# Editing a nanobody against a plant protein phosphatase

The target was a protein-serine/threonine phosphatase from Mesangiospermae.

Target sequence: MCVEGLDDAAGTLAFGDHENDRRDGAAMERVCENNFVPFIRSGEWSDIGGRDYMEDAHVCISDLAKNFGSNSVDDEVISFYGVFDGHNGKDAAHYVRDNLPRVIVEDADFPLELEKVVKRSFVQTDSKFAEKFSHHKGLCSGTTALTAMIFGRSLLVANAGDCRAVLSRRGTAIEMSKDHRPCCMNERKRVESLGGYVDDGYLNGQLAVTRALGDWHLEVMKGTGRAGGGGAGGGPLSAEPELKMVTLSKDDEFLIIGSDGVWDSFSSQNAV

Starting nanobody (both chains numbered sequentially): EVQLVESGGGLVQAGGSLRLSCVASGITSNLFLMAWYRQPPGNERDWVATIIGKITLYADSVKGRFTVSRDNAKNTLYLQMNSLEPEDTATYYCWDLMNNIWGQGTLVTVSS

Structure prediction before any mutation:
């Protein structure tokens, strides 16, 4: 069952010893079965005013390779989940939702070297978005991206932005991602080393995140516009994700992934 | 700061029912993301159930018998436990994941 959010997309995965932990109907094996269900943030929970929920997107793909027409039957099944928190319009979030999984699958090294594949696929999807929207007002949109991939007993999380993934392991919350905000010391150092600045918690006074896909109207932040061969993607606003991989066991109870609206709503409700 | 106080535990015969309460206090508690865990005597703490907004998740061992719910007006998290078995004997704790706050626990004893 999927539950759609009013402001934000979020999802959970429960891990357990289900008879349904197998994907092909074979004998019971301990395979992580996902119950990725995005949150719907009801009006009761959004009493501080709504965000533009039409800019958020999510995706659930139980067999990534098969979903895009792969003929290989020997490949390990890879599940893919994504949350994309858009800003300045819906075009970037929807484009990334629809295309990032394909870019990953179509990479020549997929499913080998999966960490490298995912890392460059974020950057490549960002570039392809710019090409697609080069003459469209949607080019000014951007999105964060957090993806979770499950294959065998491995969980790989890739994050660009301020979405967050938290894994519950025997009553301990394990951060599977770090928010990419201007207040984060490592991000601030990276931004400043590339000529960016942080002003009142904003990257160059304009964005609340230091990593995202899209936002190609922000040429200085994306590091574009240098004549004669400046490298692409070298600016303070990076599309490059940060990755974390863990091995799942019976101790892992659930994974929560969500956009900043979900996590910030907990903080905002402190004023009630 | 958030404080959590569980109540409603006690002695019950197998097949019986109990409802546990977890009352949250403090300006930061909103009960949006809460969980129930239990610690059987001499054993490690086990996950029981989680509530996230309108979504509920249950451990396989309690699915169909336990129901987690929330009453925001009373700032209270509930665990309705039906068809109790001796194996459900444990100290039950509520957990506020966002603030990483645990309650003190309430003991449930299920006699055969």
């Amino acid at each position: 069952m999927c539950v759609e959010g009013l402001d934000d997309a979020a999802g959970t995965l429960a891990f357990g010893d289900h008879e349904n932990d197998r994907r092909d109907g074979a004998a019971m094996e301990r395979v992580c079965e996902n119950n990725f269900v995005p949150f719907i943030r009801s009006g009761e929970w959004s009493d501080i005013g709504g965000r533009d929920y039409m800019e958020d997107a999510h995706v659930c793909i139980s067999d990534l390779a098969k979903n895009f027409g792969s003929n290989s039957v020997d490949d390990e099944v890879i599940s893919f989940y994504g949350v994309f928190d858009g800003h300045n319009g819906k075009d970037a979030a929807h484009y990334v939702r629809d295309n990032l999984p394909r870019v990953i699958v179509e990479d020549a090294d997929f499913p080998l070297e999966l960490e490298k594949v995912v890392k460059r696929s974020f950057v490549q999807t960002d570039s392809k978005f710019a090409e697609k929207f080069s003459h469209h007002k949607g080019l000014c949109s951007g999105t964060t991206a957090l993806t979770a991939m499950i294959f065998g007993r491995s969980l790989l999380v890739a994050n660009a932005g301020d979405c967050r993934a938290v894994l519950s392991r025997r009553g301990t919350a394990i951060e599977m991602s770090k928010d990419h905000r201007p207040c984060c010391m490592n991000e601030r150092k990276r931004v400043e080393s590339l000529g960016g600045y942080v002003d009142d918690g904003y990257l160059n006074g304009q964005l609340a995140v230091t990593r995202a896909l899209g936002d190609w109207h922000l040429e200085v932040m994306k590091g574009t516009g240098r004549a004669g061969g400046g490298g692409a993607g070298g600016g303070p606003l990076s599309a490059e994700p940060e990755l974390k991989m863990v091995t799942l066991s019976k101790d892992d109870e659930f994974l929560i992934i969500g956009s900043d609206g979900v996590w910030d709503s907990f903080s905002s409700q402190n004023a009630v | 700061e958030v404080q959590l106080v569980e109540s409603g535990g006690g002695l019950v015969q197998a097949g019986g029912s109990l409802r546990l309460s977890c009352v949250a206090s403090g300006i930061t508690s909103n009960l949006f993301l809460m969980a129930w865990y239990r610690q059987p005597p001499g054993n490690e703490r086990d996950w029981v159930a989680t509530i996230i907004g309108k979504i509920t998740l249950y451990a396989d061992s309690v699915k169909g018998r336990f129901t987690v719910s929330r009453d925001n007006a009373k700032n209270t998290l509930y665990l309705q436990m039906n068809s109790l078995e001796p194996e459900d004997t444990a100290t039950y704790y509520c957990w506020d994941l966002m603030n990483n706050i645990w309650g003190q626990g309430t003991l449930v004893t299920v006699s055969s």

All structures and binding effects described here were computed, and none is an experimental measurement.

## Round 1: F32I

F32I replaced a CDR1 phenylalanine that rested against the target's F39, W45 and F266. The edit was predicted to leave the stability of the complex about unchanged, and the starting design remained the current lead. In a shifted pose, I32 reached only F266, while the binder's N30 lost the target's F266 and its I52 and I55 lost F39. These losses do not explain the neutral result, but the aromatic ring appeared dispensable.

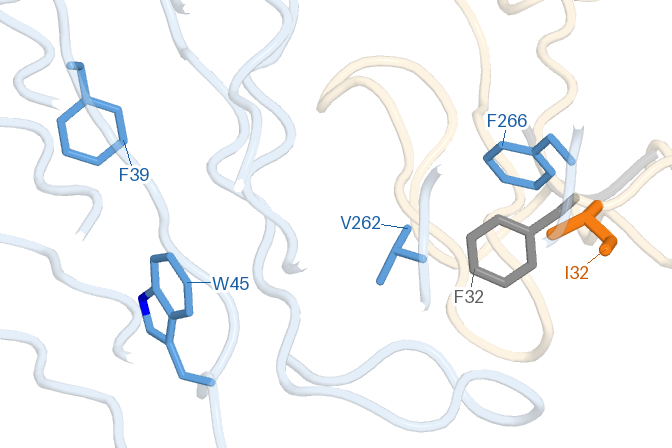
F32I near target F39, W45, V262 and F266, with the old side chain gray, the new one orange and target residues blue. Throughout, dashed lines are the polar contacts of just the one model drawn; the text counts only contacts that most of the models share.

## Round 2: G53Y and I55S

Both edits fell in CDR2, where G53 only grazed the target's W45 and I55 lay against its V37 and F39. Together they were predicted to stabilize the complex, and the variant became the current lead.

Y53 met the target's F39, V262 and F266, whereas S55 just brushed V37. As the pose shifted, the binder's L57 gained the target's F254, F32 lost W45, and W95 lost A173. A ring covering hydrophobic surface that glycine could not reach is a plausible explanation, although neither edit was tested alone.

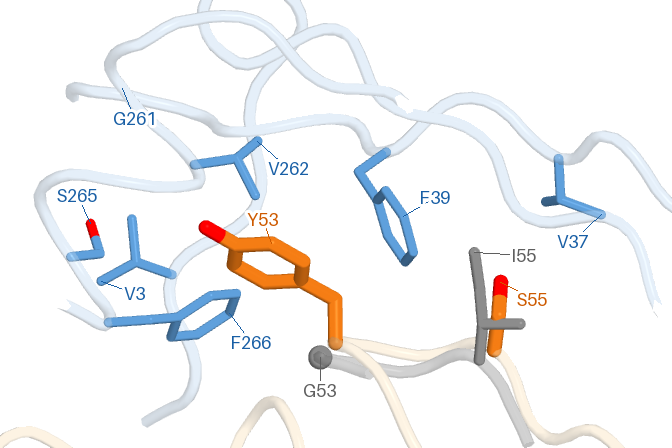
G53Y and I55S with target V37, F39, V262 and F266.

## Round 3: N99H

In CDR3, N99H changed an asparagine that was hydrogen-bonded to the target's S268. Histidine was predicted to destabilize the complex and was not kept. It bonded to the target's N270 instead. The bulkier, more rigid imidazole may have suited this polar site less well, though the exchange of partners does not by itself explain the penalty.

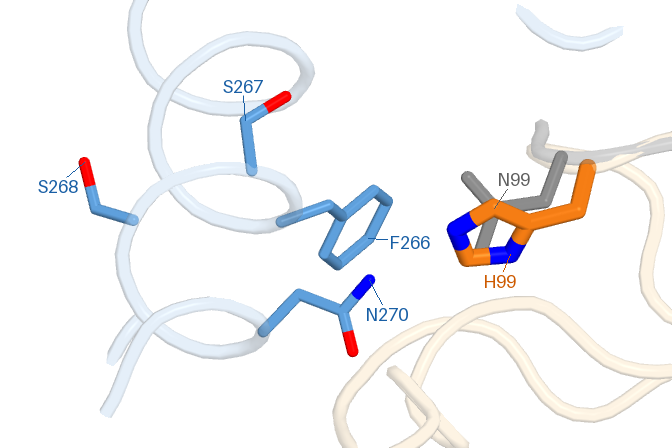
N99H beside target S268 and N270.

## Round 4: W95Y

W95Y substituted the CDR3 tryptophan that lay over the target's G171 and T172. The prediction was a strong destabilization, so W95 stayed. The variant could not be placed reliably on the target, leaving its contacts unknown. Glycine has no side chain and lets a flat ring approach the backbone closely, and the broad indole probably covered this spot better than tyrosine could.

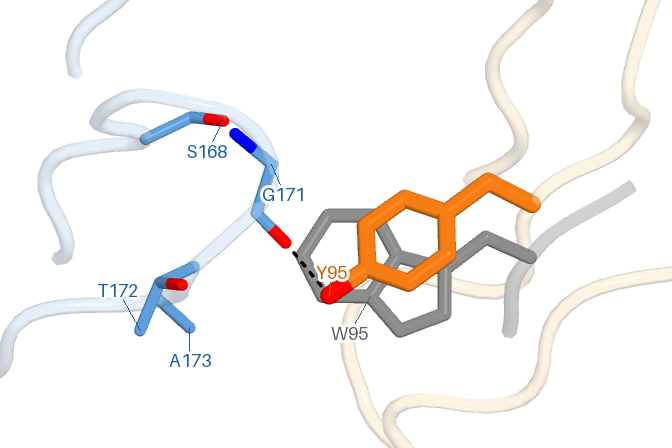
W95Y near target G171, T172 and A173.

## Round 5: I52N and Y53V

These edits changed neighbors in CDR2: I52, which contacted the target's T12 and I256, and Y53, which contacted F39, V262 and F266. The pair was predicted to destabilize the complex greatly and was discarded.

N52 hydrogen-bonded to T12 and touched F39 but no longer met I256, while V53 kept only F39. In the altered pose, the binder's F32 gained the target's F39 and V262, but N30 and L33 lost F266, and Y37 lost its hydrogen bond to the G171 backbone. The binder's E44 also approached the like-charged target D251. The new hydrogen bond apparently could not offset these changes, though the two edits cannot be judged separately.

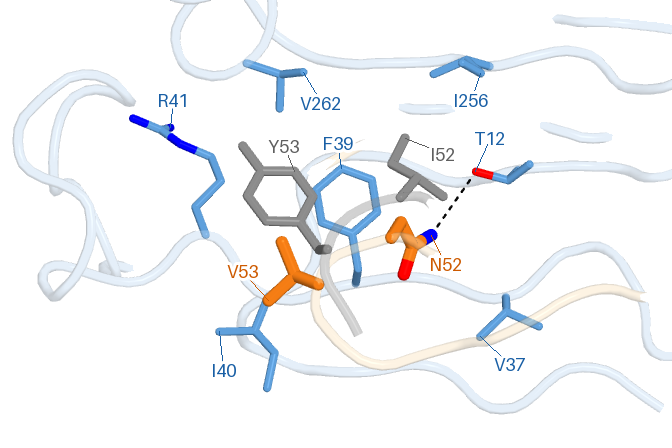
I52N and Y53V among target T12, F39, I256 and V262.

## Round 6: L33V

L33V shortened a CDR1 leucine that touched the target's I256 and F266. Predicted stability was essentially the same, and the current lead was retained. V33 held on to I256 alone, and the pose moved, separating the binder's N30 and Y53 from F266, and Y53 from the target's V262 as well. A smaller hydrocarbon side chain seemed to be enough here.

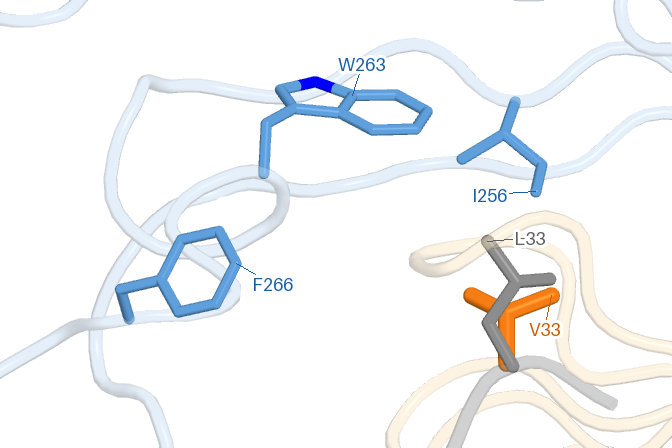
L33V with target I256, W263 and F266.

## Round 7: S55I and W95I

S55I restored the original CDR2 residue in place of a serine that scarcely reached the target's V37, and W95I removed the indole from the target's G171 and T172. This combination was predicted to destabilize the complex severely and was dropped. No dependable binding pose emerged. Because I55 had been accommodated in the starting design and W95Y alone had been damaging, loss of the tryptophan was the likelier cause, though it was not isolated here.

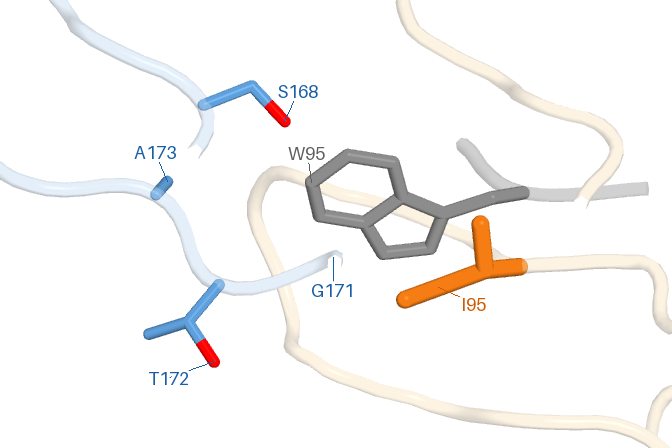
W95I near target G171, T172 and A173.

## Round 8: N30S and L57F

N30 in CDR1 had leaned on the target's F266, and L57 in CDR2 on its A14 and F254. With N30S and L57F together, the model predicted a large destabilization, and neither was carried forward. The position of the binder was too uncertain to assign contacts. Phenylalanine may have crowded a site that fitted leucine, but the shorter side chain at position 30 could also have contributed.

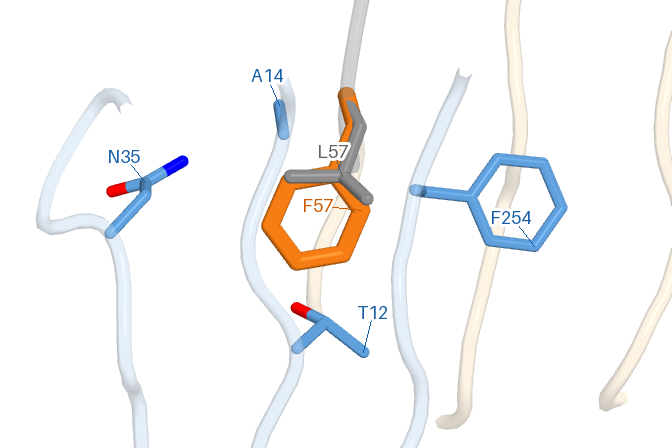
L57F, with the variant laid onto the earlier design's pose, near target T12, A14, N35 and F254.

## Round 9: L33T and T56N

L33T put a hydroxyl group where leucine met the target's I256 and F266, while T56N changed a CDR2 residue without a consistent target contact. The two were predicted to destabilize the complex, leaving the current lead in place.

T33 only skimmed I256 and F266, and N56 likewise had no regular partner. The pose shifted and the binder's W95 regained the target's A173. Since the similarly sized valine had been tolerated at position 33, polarity in a hydrophobic site was a likely cost, although an effect of T56N cannot be excluded.

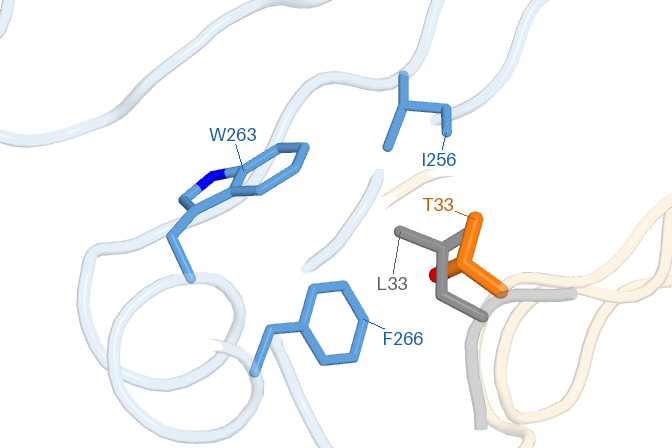
L33T facing target I256, W263 and F266.

## Round 10: L33I

L33I exchanged the leucine on the target's I256 and F266 for its isomer. This edit was predicted to stabilize the complex and entered the current lead. I33 kept I256 and traded F266 for W263 in a target helix, while the binder's Y53 lost F266. Isoleucine branches like valine and threonine but is longer and, unlike threonine, wholly nonpolar, which may have let it reach the tryptophan.

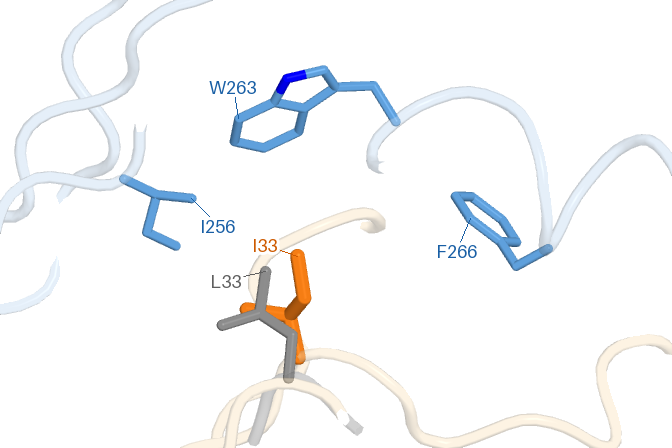
L33I alongside target I256, W263 and F266.

## Round 11: L57T

L57T placed a small polar residue where the binder's leucine contacted the target's A14 and F254. A large loss of stability was predicted, and leucine was retained. T57 touched the target's T12 instead of either former partner, and the binder's Y37 lost its hydrogen bond to the target's G171 backbone. Threonine was probably too short and polar to cover these nonpolar strand residues.

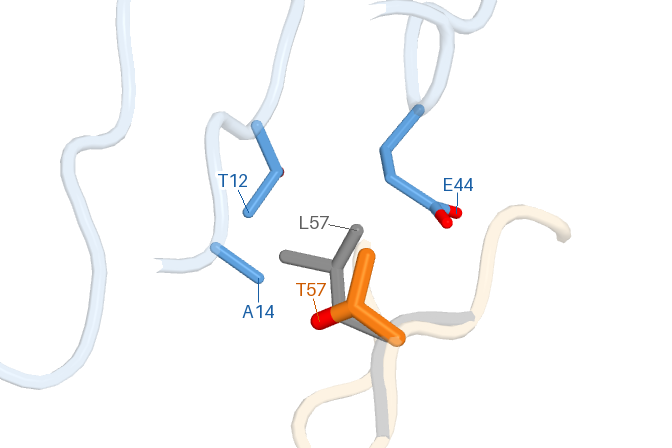
L57T, with the old binder laid onto the new pose, near target T12, A14 and E44.

## Round 12: K54R

K54R kept the positive charge of a CDR2 residue that had no persistent contact with the target. It was predicted neither to stabilize nor to destabilize the complex appreciably, and was not adopted. R54 reached the target's S42, while the binder's N30 lost a hydrogen bond to the target's Q269. The small gain and loss may have canceled.

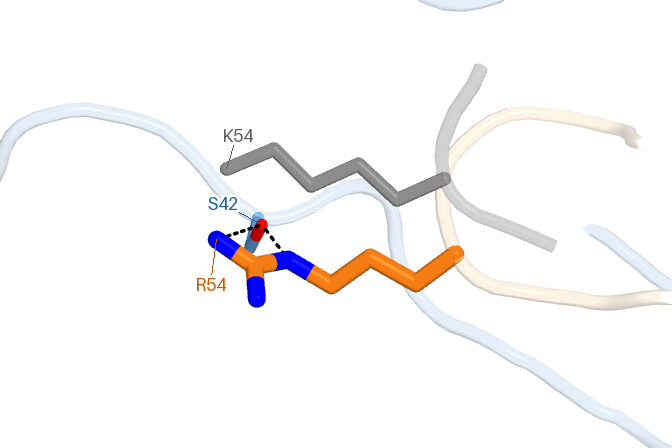
K54R beside target S42.

## Round 13: I52K

I52K introduced a charge at the CDR2 position that nestled against the target's T12, F39 and I256. Lysine was predicted to destabilize the complex strongly and was rejected. The model found no credible arrangement of the two proteins. Burying an ammonium group among largely nonpolar residues is costly, and this probably accounted for the result.

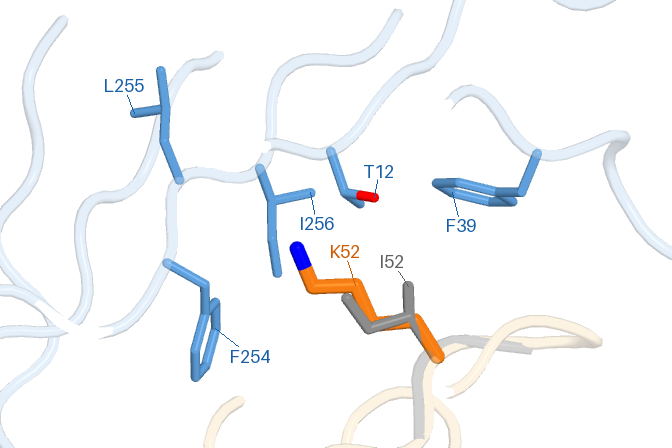
I52K, with the variant laid onto the earlier design's pose, near target T12, F39 and I256.

## Round 14: Y58A

Y58A removed a CDR2 aromatic ring that made no sustained contact with the target. The change was predicted to stabilize the complex and joined the current lead. A58 had no steady partner either, so the contacts do not explain the gain. An indirect effect on the shape of CDR2 is possible.

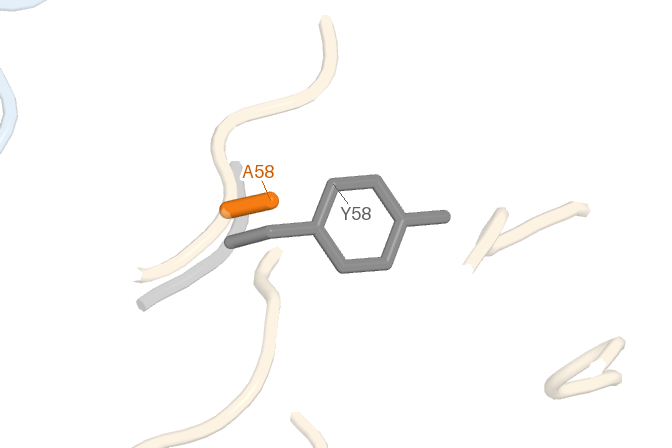
Y58A, with no target residue close enough to be drawn.

## Round 15: Y53K

Y53K replaced the binder's tyrosine, which by then rested on the target's V262. The complex was predicted to be about as stable as before, and Y53 stayed. The pose changed, with K53 lightly touching the target's L6, D7 and G261. Unlike position 52, this position may have been open enough to keep a charge solvated, and the result suggested that the ring was not essential at this stage.

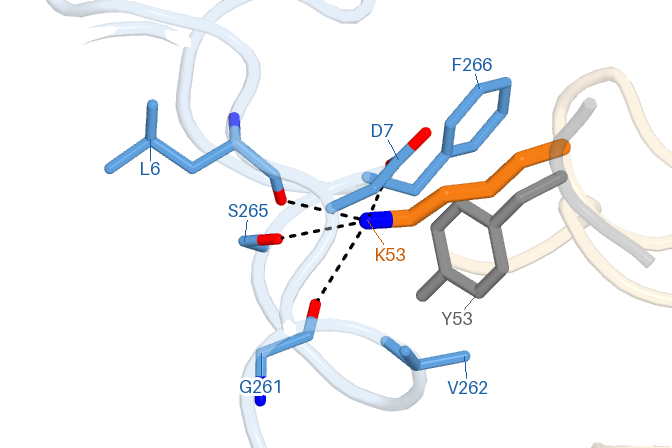
Y53K, with the old binder laid onto the new pose, near target L6, D7, G261 and V262.

## Round 16: M98W

M98W enlarged a CDR3 methionine that lay against the target's W263 and F266. Tryptophan was predicted to destabilize the complex substantially, and the current lead was unchanged. W98 touched the same residues, but the pose moved: the binder's Y53 left the target's V262, and its E44 came against the target's R170. A flexible methionine can mold itself around aromatic rings, whereas the rigid indole may have forced a poorer overall fit.

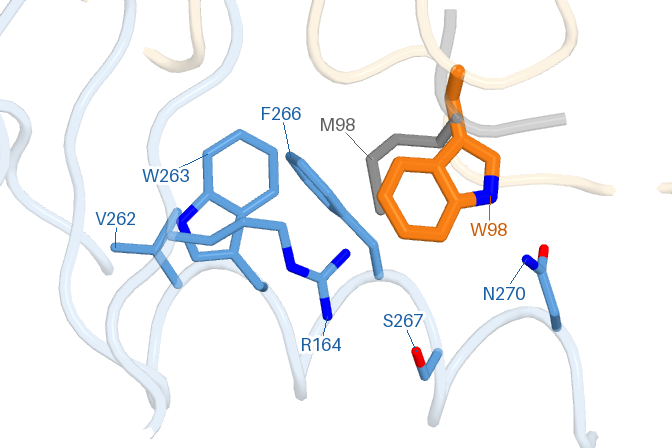
M98W with target W263 and F266.

## Round 17: I52V

I52V trimmed one carbon from the CDR2 isoleucine, which then contacted the target's F39 and I256. Valine was predicted to stabilize the complex, and the variant became the current lead. V52 kept both partners and also met the target's T12, as I52 had in earlier models. The compact side chain may have seated more easily while preserving the nonpolar character that asparagine and lysine lacked.

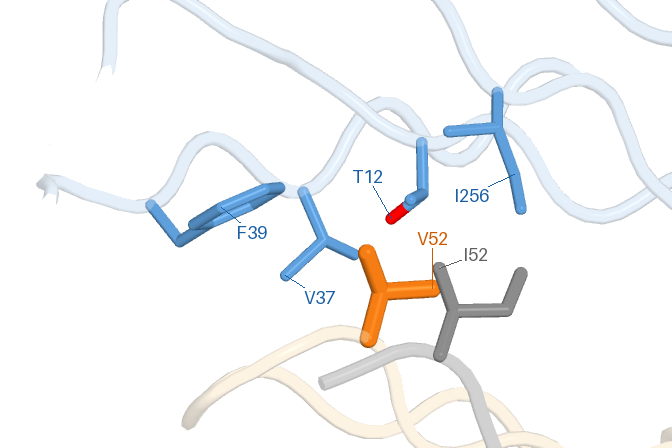
I52V among target T12, V37, F39 and I256.

## The final design and what the predictions favor

The best design carried L33I, I52V, G53Y, I55S and Y58A. It was predicted to form a far more stable complex than the starting nanobody, with a confidently modeled interface.

Final sequence: EVQLVESGGGLVQAGGSLRLSCVASGITSNLFIMAWYRQPPGNERDWVATIVYKSTLAADSVKGRFTVSRDNAKNTLYLQMNSLEPEDTATYYCWDLMNNIWGQGTLVTVSS

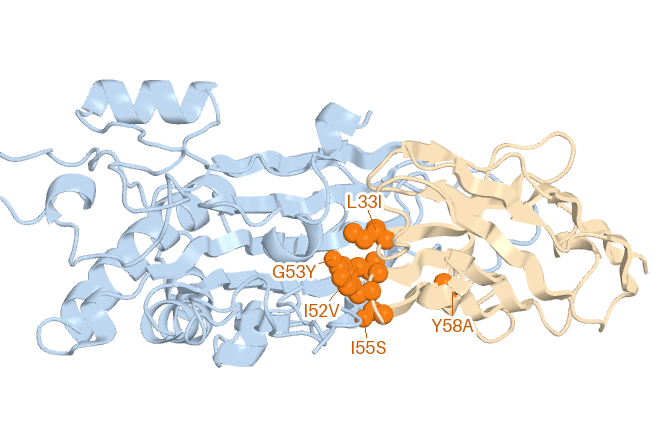
The whole final complex, with the target pale blue, the binder pale orange and side chains that differ from the start shown as orange spheres.

The predictions favored closely fitted nonpolar side chains across the center of the interface. On the binder, these were isoleucine at 33 against the target's W263, valine at 52 against T12, F39 and I256, leucine at 57 against T12, A14 and F254, and methionine at 98 against W263 and F266. Tryptophan was favored at 95, over the target's G171, T172 and A173. The binder's Y53 lay on the target's L6, F39 and V262 and hydrogen-bonded to the backbone of G261 and V262, although lysine had been tolerated there. Asparagine was preferred to histidine at 99, and alanine to tyrosine at 58.

Unedited binder residues completed the modeled interface, so their alternatives remain untested. Y37 hydrogen-bonded to the target's S168, E253 and G171 backbone, W47, T50 and L97 gathered around its F254, and W102 lay on its G171. The binder's D60 sat near the like-charged target E33, a possible remaining liability.

The predictions argued against replacing the binder's W95, putting a charge at 52, a small polar residue at 57 or a bulky ring at 98. Evidence from paired edits also cautioned, less firmly, against polar residues at 33 and 52 and an aromatic ring at 57. Overall, the models of this target favored hydrophobic side chains of matching size and shape over added bulk.